# Design review: a minibinder against a T9SS type A sorting domain

The binder covered a surface of β-strands and flanking loops on the T9SS type A sorting domain-containing protein from Aureispira sp. CCB-QB1. This surface mixed hydrophobic side chains with charged and polar ones, and the 93-residue binder met it with two helices, a strand and several loops.

Target sequence: ELNNAGYEVEHALPSTGAPEFNQIGYVNGAGTTTTAQYYDYKVPNLIPGVHYFRLKQVDFDGTSTYTEVQSLTVETPIVQKLFPTVLHKESNTVYLQVAKDDRYQIEIITALGQVVASYNTSIESNAYHEIDFDINRYVSGIYFIKVSSRYASFTRKIRVE

Starting binder: MSLSERYVKFFEEFQRPAVEELKKRYPEFKDMSDDEIYSHYFVNEDIDFEFKGGKLIIIVSSDELYDLLRRLLEQHPGLLNIGGFRLELRKEE

Structure prediction before any mutation:
């Protein structure tokens, strides 16, 4: 309302217990007409799990109220391991481990976006899937491996030397 | 032991100490699975793995990840000799 000084932006990391909120930002209530503060919240700590966010409305008289808690689910990546990532004649097989048993599409894509190989396969999470690069067919340069399931995709740069 | 078996052995034995170092740095990770933590930090674009000339080369473009891996290798010198690999840590700009 009219007594609004601003909002504290609060965030809680995933946890097994009650959320523990910490302030990560502030938005001025009256200052929204002067500046919007965009936090470049680079989150090396935006780990998989359910993250909670809320605003603490702070009035000019120092009283405060909380908004409804909002949640953001950060999903575990579908790829658990992918190595090596620099390929050459001596080392041209990439080993892939996935997060869960599923069917996946594997694509090899050039730096210009052309799909040069594509196949579908079932992969069990307790095993390594081998992705063979035909190194003799591919010019040295940057490629991408794209791993897709019905729910998500993962793309990683691979260097071919 | 085949080259592929040597790769797998290294990466399987690398994961545990790498995740433990991350848990020391970020105690809030204690309840997460090791695979989730590992994939979040070590499957990203800031790190590359290369086998060349009998060496396993870890190539890192991030200062944070480089410092973490340097400490990891200081604390776990056995990683330098798993599967007969000579491990090299390299910072790339």
């Amino acid at each position: 309302e009219l007594n609004n000084a601003g909002y504290e932006v609060e965030h809680a990391l995933p946890s097994t217990g009650a959320p523990e909120f910490n302030q990560i930002g502030y938005v001025n209530g009256a200052g929204t007409t002067t500046t919007a503060q965009y936090y470049d919240y680079k989150v090396p700590n935006l780990i998989p799990g359910v993250h909670y966010f809320r605003l603490k409305q702070v009035d000019f008289d120092g009283t405060s109220t909380y908004t409804e808690v909002q949640s953001l689910t950060v999903e575990t990546p579908i790829v658990q391991k992918l190595f090596p990532t620099v390929l050459h004649k001596e080392s041209n097989t990439v080993y892939l481990q996935v997060a869960k048993d599923d069917r996946y599409q594997i694509e090899i894509i050039t730096a210009l976006g052309q799909v040069v190989a594509s196949y579908n396969t079932s992969i069990e999470s307790n095993a390594y899937h081998e992705i063979d690069f035909d190194i003799n067919r591919y010019v040295s340069g940057i490629y991408f491996i794209k791993v897709s399931s019905r729910y998500a995709s993962f793309t990683r740069k691979i260097r071919v030397e | 032991m085949s080259l592929s078996e040597r790769y797998v052995k290294f990466f399987e034995e690398f994961q545990r100490p790498a995740v433990e170092e991350l848990k020391k740095r970020y105690p809030e990770f204690k309840d997460m699975s090791d695979d989730e933590i590992y994939s979040h930090y070590f499957v990203n674009e800031d790190i590359d793995f290369e086998f060349k000339g009998g060496k396993l080369i870890i190539i890192v473009s991030s200062d944070e990840l480089y410092d973490l891996l340097r400490r990891l290798l200081e604390q776990h010198p056995g990683l330098l000799n798993i599967g007969g690999f000579r491990l090299e840590l390299r910072k790339e700009e």

All structures and binding effects described here were computed, not measured. Each step mutated the parent sequence, meaning the best binder so far, and its mutations were carried forward only if predicted binding improved.

## Step 1

Phenylalanine 29 went to serine, glutamate 36 to arginine and aspartate 48 to glutamate. Phe29 had rested on target Ile47, Glu36 had hydrogen-bonded to target Thr76, and Asp48 had engaged target Thr85, Val86 and Arg156. No effect on affinity was expected.

Ser29 only grazed Ile47, while Arg36 and Glu48 stayed in contact but lost their hydrogen bonds. The salt bridge from position 48 to Arg156 also went, suggesting that these polar links were dispensable.

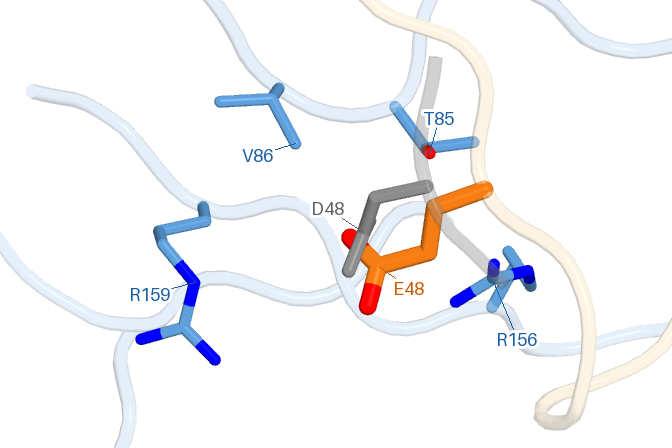
Aspartate 48 to glutamate, with the old side chain gray, the new one orange, and target Thr85, Val86, Arg156 and Arg159 blue. Throughout, dashed lines are the polar contacts of just the one model drawn; the discussion ignores those that don't recur across predictions.

## Step 2

Leucine 3 went to phenylalanine, tyrosine 41 to phenylalanine and asparagine 44 to histidine. Leu3 had brushed target Glu90, Tyr41 had hydrogen-bonded to the backbone of target Pro44, and Asn44's backbone to target Arg156. The variant was predicted to bind about as well as its parent.

Phe41, lacking the hydroxyl, lost an apparently minor bond. His44 kept the backbone link, which requires no particular side chain.

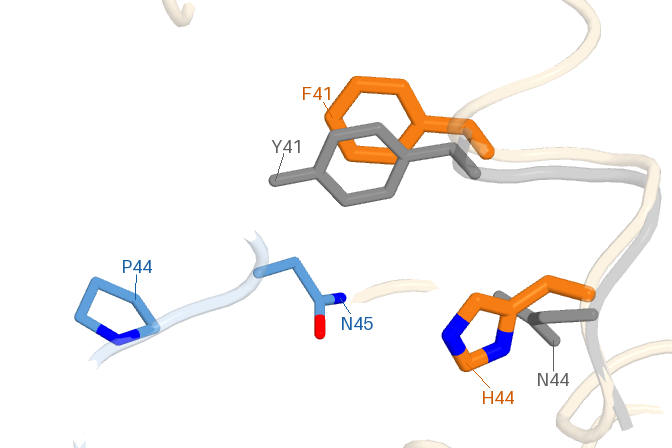
Tyrosine 41 to phenylalanine and asparagine 44 to histidine, with target Pro44 and Asn45.

## Step 3

Isoleucine 59, on the second strand and just within reach of target Val86 and Arg159, went to valine. Modelled binding paralleled that of the parent sequence.

The shorter Val59 made no lasting target contact, but there had probably been little to lose.

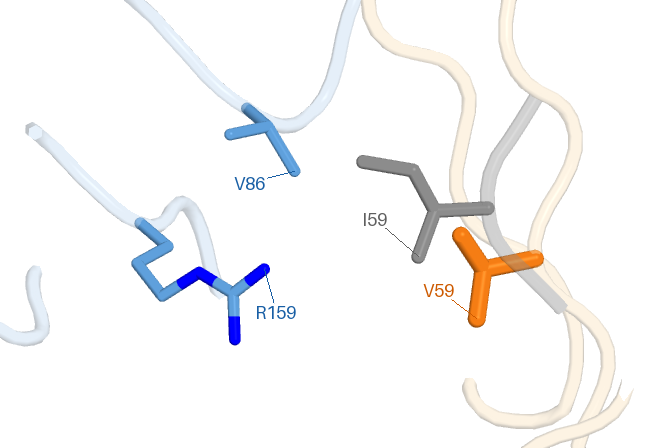
Isoleucine 59 to valine, with target Val86 and Arg159.

## Step 4

On the first helix, phenylalanine 11 went to tyrosine, glutamate 12 to arginine and glutamine 15 to arginine. The old residues had, respectively, packed against target Phe83, skimmed target Tyr128 and hydrogen-bonded to target Lys81. The computed outcome was negative for binding.

Tyr11 lay against Lys81 instead of Phe83, and neither arginine found a stable partner. Lost aromatic packing or added positive charge near Lys81 could have been responsible.

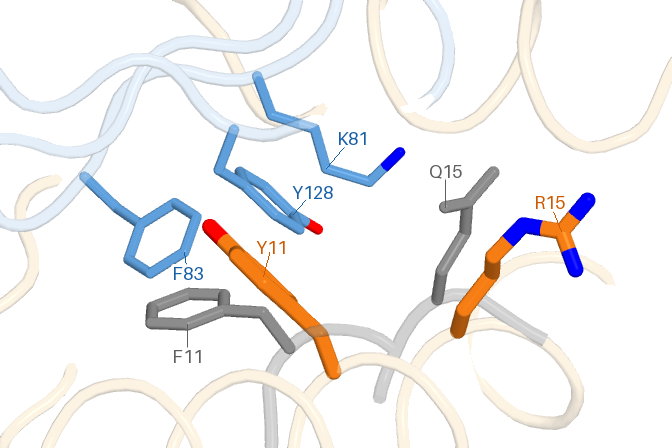
Phenylalanine 11 to tyrosine and glutamine 15 to arginine, with target Lys81, Phe83 and Tyr128.

## Step 5

Glutamate 28, a loop residue lying against target Leu13, went to leucine. By prediction, this probably made no difference to binding.

Leu28 touched the same partner, so a closer hydrophobic match seemed to offer little here.

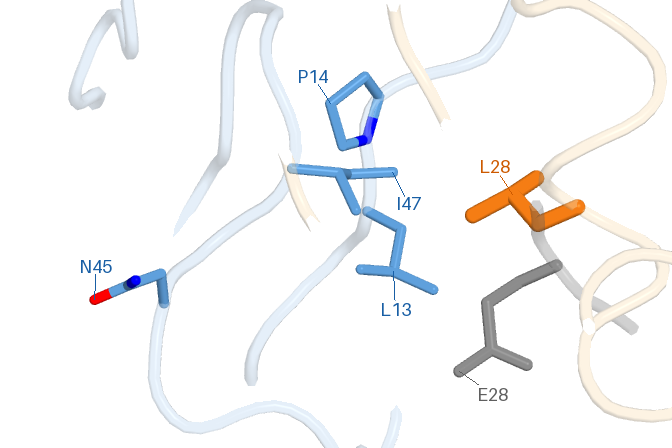
Glutamate 28 to leucine, with target Leu13, Pro14 and Ile47.

## Step 6

Aspartate 48 went to tyrosine, glutamate 50 to proline and isoleucine 59 to phenylalanine. Asp48 had bonded to target Thr85 and Arg156, and all three had touched target Val86, Ile59 only faintly. Relative to the parent sequence, this made a far poorer predicted binder.

The complex could not be modelled reliably, leaving no contacts to interpret. Proline lacks a backbone NH and may have distorted the strand that paired with the target, though either new aromatic ring could also have caused crowding.

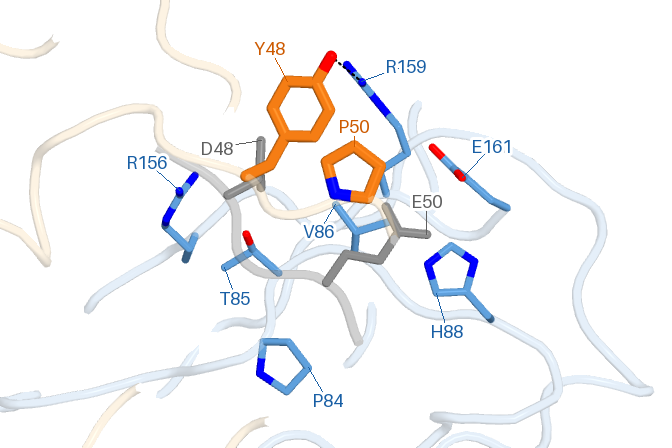
Aspartate 48 to tyrosine and glutamate 50 to proline, with target Thr85, Val86, His88 and Arg156.

## Step 7

Phenylalanine 29, glutamate 50 and phenylalanine 51 each went to tyrosine. Phe29 had touched target Ile47, Glu50 had sat on target Val86 near the like-charged target Glu161, and Phe51's backbone had bonded to target His88. The expected effect on affinity was neutral.

Tyr50 hydrogen-bonded to Glu161, while Tyr29 and Tyr51 reached target Pro44 and Ser91, respectively. The contacts did not clearly explain why these gains brought no benefit.

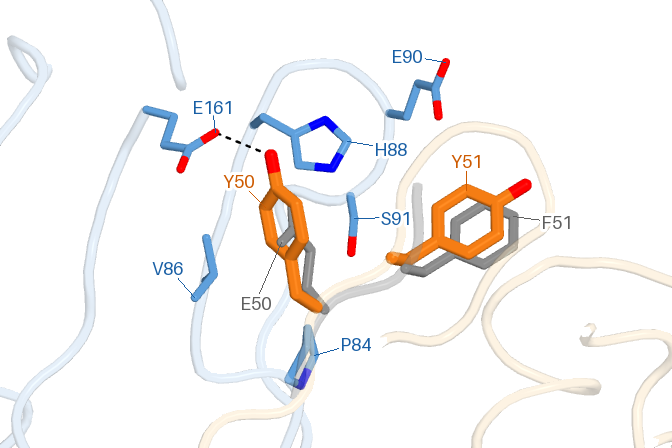
Glutamate 50 and phenylalanine 51 to tyrosine, with target Val86, His88, Ser91 and Glu161.

## Step 8

Serine 4 went to methionine, aspartate 35 to serine and isoleucine 47 to aspartate. Ser4 had touched target Tyr95, Asp35 had grazed target Gln80 and Lys81, and Ile47's backbone had bonded to target Arg156. This variant was predicted to bind worse.

Met4 added contact with target Tyr128, and Asp47 kept the backbone bond. Aspartate suits a β-strand less well than isoleucine, which was one possible cause, but it was never tested alone.

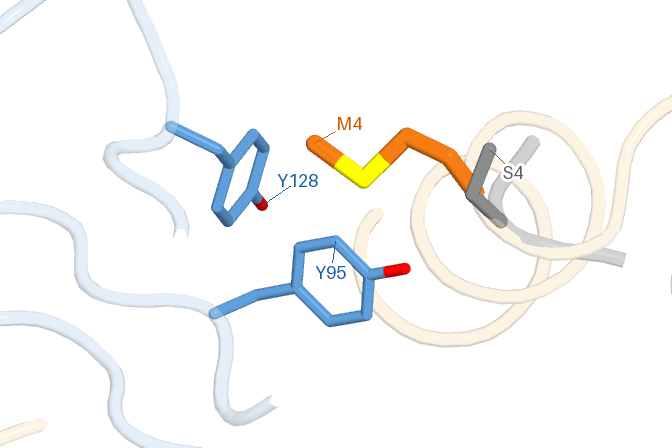
Serine 4 to methionine, with target Tyr95 and Tyr128.

## Step 9

Phenylalanine 49 went to tryptophan. This strand residue had paired with target Thr85 and Val86 through backbone hydrogen bonds. In modelled binding, the variant outperformed the parent sequence and replaced it.

Trp49 preserved the pairing and also packed against target Phe83 and Pro84. The larger indole ring probably covered hydrophobic surface that phenylalanine had left underused.

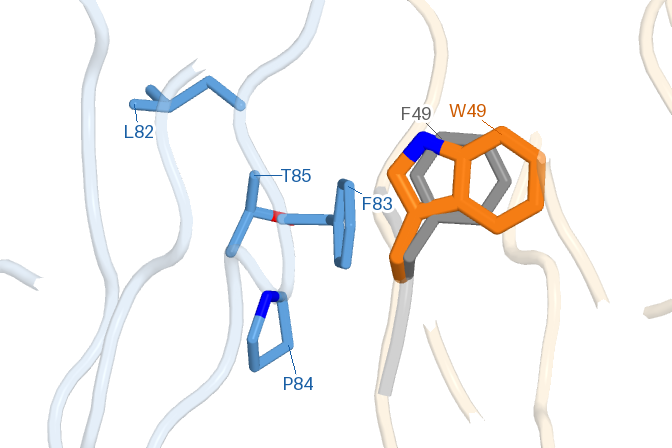
Phenylalanine 49 to tryptophan, with target Leu82, Phe83, Pro84 and Thr85.

## Step 10

Glutamate 36 went to alanine. In the new parent, Glu36 had only skimmed target Thr76 and Gln80. The computed outcome was flat for binding.

Ala36 settled against target Pro48. With arginine also tolerated in step 1, this position appeared undemanding.

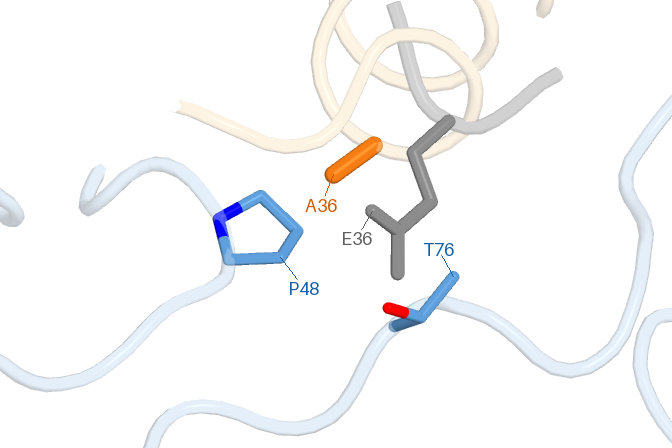
Glutamate 36 to alanine, with target Pro48 and Thr76.

## Step 11

Valine 43, which had rested on target Phe154 from the end of the second helix, went to leucine. The prediction was that this probably left binding unchanged.

Leu43 additionally reached target Val79, Gln80 and Lys81. Losses elsewhere, including binder Trp49's packing against target Phe83, may have offset that gain.

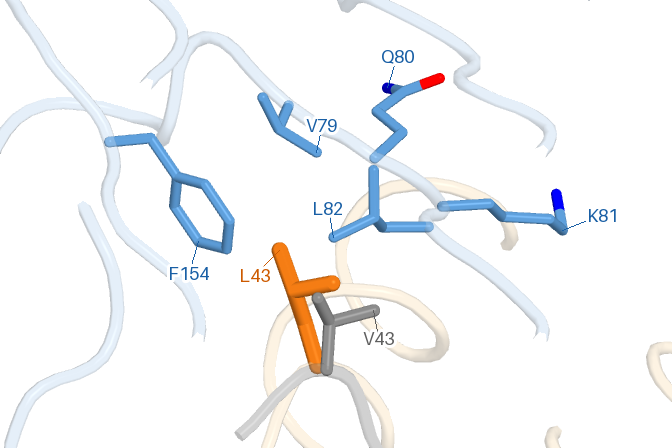
Valine 43 to leucine, with target Val79, Gln80, Lys81 and Phe154.

## Step 12

Valine 8, lying against target Tyr128, went to isoleucine. Relative to the parent sequence, this gave an equivalent predicted binder.

Ile8 met the same ring, and its extra carbon apparently found nothing further to cover.

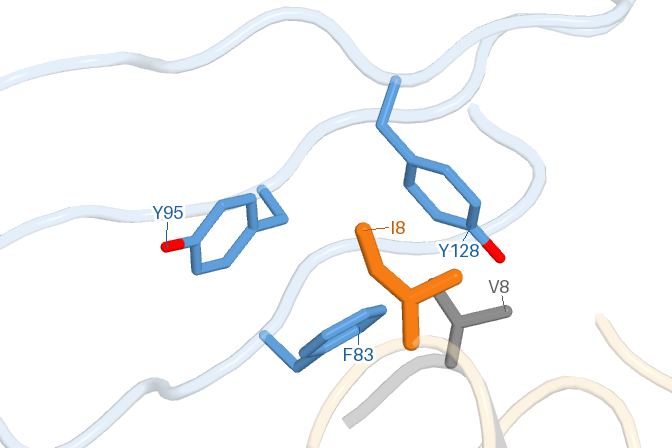
Valine 8 to isoleucine, with target Phe83, Tyr95 and Tyr128.

## Step 13

Phenylalanine 11 went to leucine, asparagine 44 to glutamate and glutamate 45 to phenylalanine. Phe11 had touched target Lys81 and Phe83. Asn44's backbone and Glu45's carboxylate had held target Arg156, with Glu45 also bonding to the backbone of target Lys157. The predicted effect on affinity was detrimental.

Leu11 still touched Phe83, but Glu44 and Phe45 now lay against target Pro77 and target Val43. Losing the loop's polar anchors was a plausible cause, although the smaller residue at 11 may have contributed.

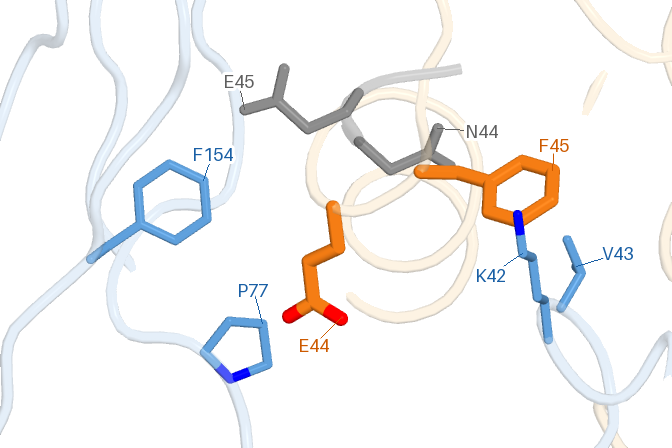
Glutamate 45 to phenylalanine and asparagine 44 to glutamate, with the old binder overlaid on the new pose beside target Val43, Pro77 and Phe154.

## Step 14

Serine 4 went to lysine, serine 33 to aspartate and valine 43 to leucine. Ser4 had touched target Tyr95 and binder Val43 had touched target Phe154, while Ser33 had no regular partner. The variant was predicted to bind better, and all three mutations entered the parent sequence.

Lys4 kept the Tyr95 contact and formed a salt bridge with target Glu130. Leu43 spanned target Val79, Lys81 and Phe154, and Asp33 remained unengaged. Since leucine alone had been neutral in step 11, the salt bridge was an attractive explanation, but an indirect effect of Asp33 or a joint effect remained possible.

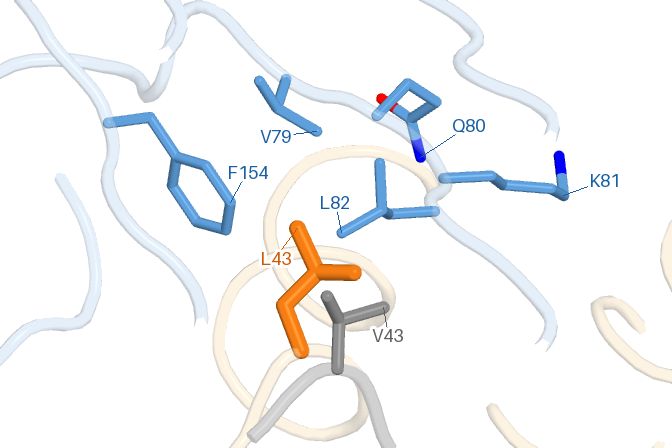
Valine 43 to leucine, with target Val79, Lys81, Leu82 and Phe154.

## Step 15

Serine 39 went to glutamate, histidine 40 to alanine and glutamate 45 to aspartate. Ser39 had touched target Gln80, His40 the target loop from Leu46 to Pro48, and Glu45 target Arg156 and Lys157. Modelled binding matched that of the parent sequence.

Glu39 met target Pro77, and Ala40 retained only target Ile47. Asp45 formed a salt bridge to Arg156 that this parent's Glu45 lacked, perhaps compensating for the histidine's lost contacts.

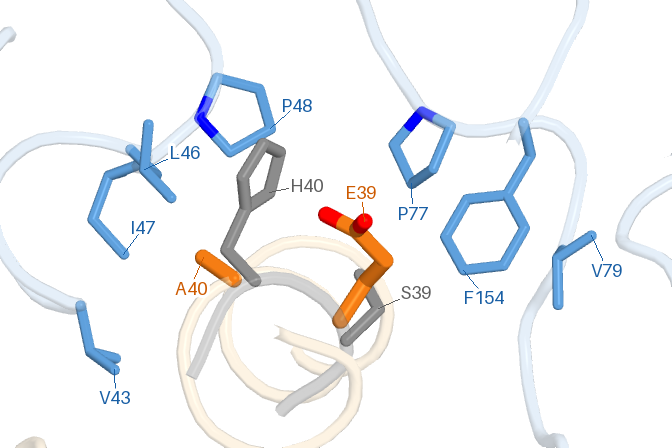
Histidine 40 to alanine and serine 39 to glutamate, with target Leu46, Ile47, Pro48 and Pro77.

## Step 16

Glutamine 15, which had hydrogen-bonded to target Lys81, went to tyrosine. Computed against the parent sequence, binding came out level.

Tyr15 only brushed target Gln80 and Lys81. The lost bond was probably worth little, as is common where water can substitute.

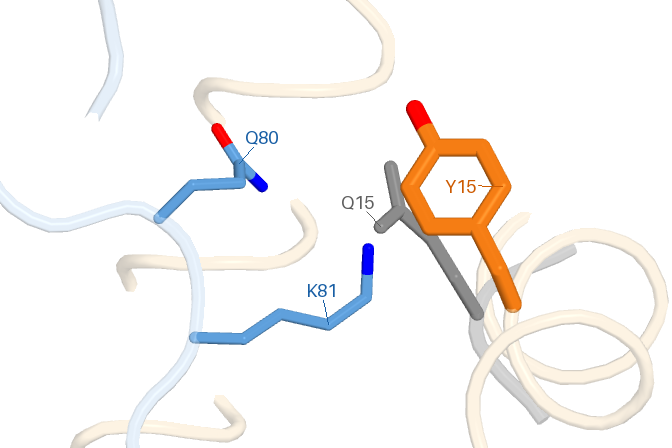
Glutamine 15 to tyrosine, with target Gln80 and Lys81.

## Step 17

Glutamate 45 went to aspartate, this time alone. Glu45 had lain against target Arg156 and bonded to the backbone of target Lys157. As modelled, the mutation probably did not alter binding.

Asp45 gave up the backbone bond and gained a salt bridge with Arg156, while binder Asp48 lost its bridge to target Arg159. The exchange appeared roughly even.

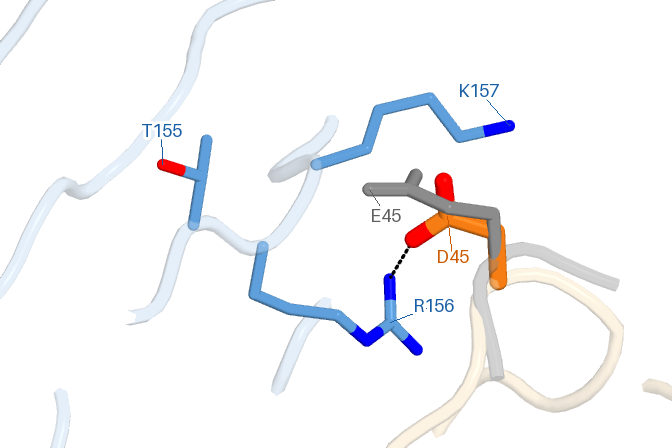
Glutamate 45 to aspartate, with target Thr155, Arg156 and Lys157.

## Step 18

Leucine 43 went to tryptophan. Leu43 had nestled among target Val79, Lys81 and Phe154, with its backbone bonded to target Arg156. Relative to the parent sequence, the result was a far poorer predicted binder.

Trp43 lay along target Lys81, Leu82 and Phe83, losing Val79, Phe154 and the backbone bond. Binder Trp49 also lost its packing against target Pro84. The indole was probably too large for a site that accepted valine and leucine.

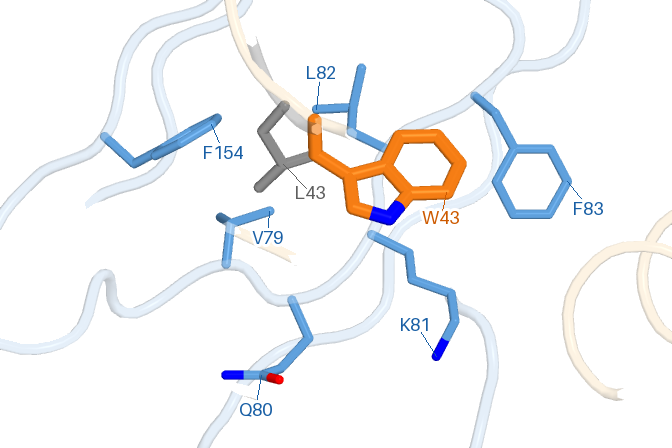
Leucine 43 to tryptophan, with target Val79, Lys81, Phe83 and Phe154.

## The resulting design

The best design came from step 14 and combined serine 4 to lysine, serine 33 to aspartate, valine 43 to leucine and phenylalanine 49 to tryptophan. Its predicted binding was far better than the starting binder's, and its interface was modelled with confidence.

Final binder: MSLKERYVKFFEEFQRPAVEELKKRYPEFKDMDDDEIYSHYFLNEDIDWEFKGGKLIIIVSSDELYDLLRRLLEQHPGLLNIGGFRLELRKEE

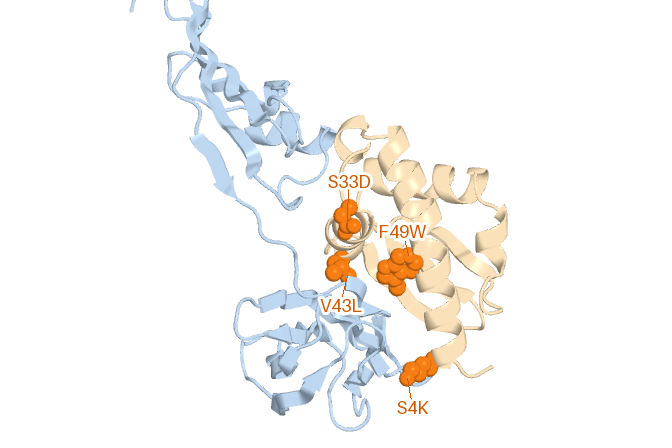
The final complex, with the target pale blue, the binder pale orange and the mutated side chains as orange spheres.

## What this target wants from a binder

The predictions favored an intact binder strand at positions 47 to 51, paired with target Thr85 and Val86, with tryptophan at 49 against target Pro84. That tryptophan was the only mutation to improve predicted binding when tested alone. They also favored a modest aliphatic residue at 43 against target Phe154 and either acidic residue at 45 beside target Arg156. Phenylalanine at 11 on target Phe83 and lysine at 4 near target Glu130 had support only from combined mutations. Positions 8, 15, 28, 36 and 59 each tolerated a single substitution without predicted gain.

The clearest thing to avoid was tryptophan at 43. Predicted binding also fell sharply when proline at 50 accompanied aromatics at 48 and 59. It fell less steeply with combinations that put aspartate at 47, placed arginines at 12 and 15, or removed the acid at 45, although no single mutation in those groups could be blamed.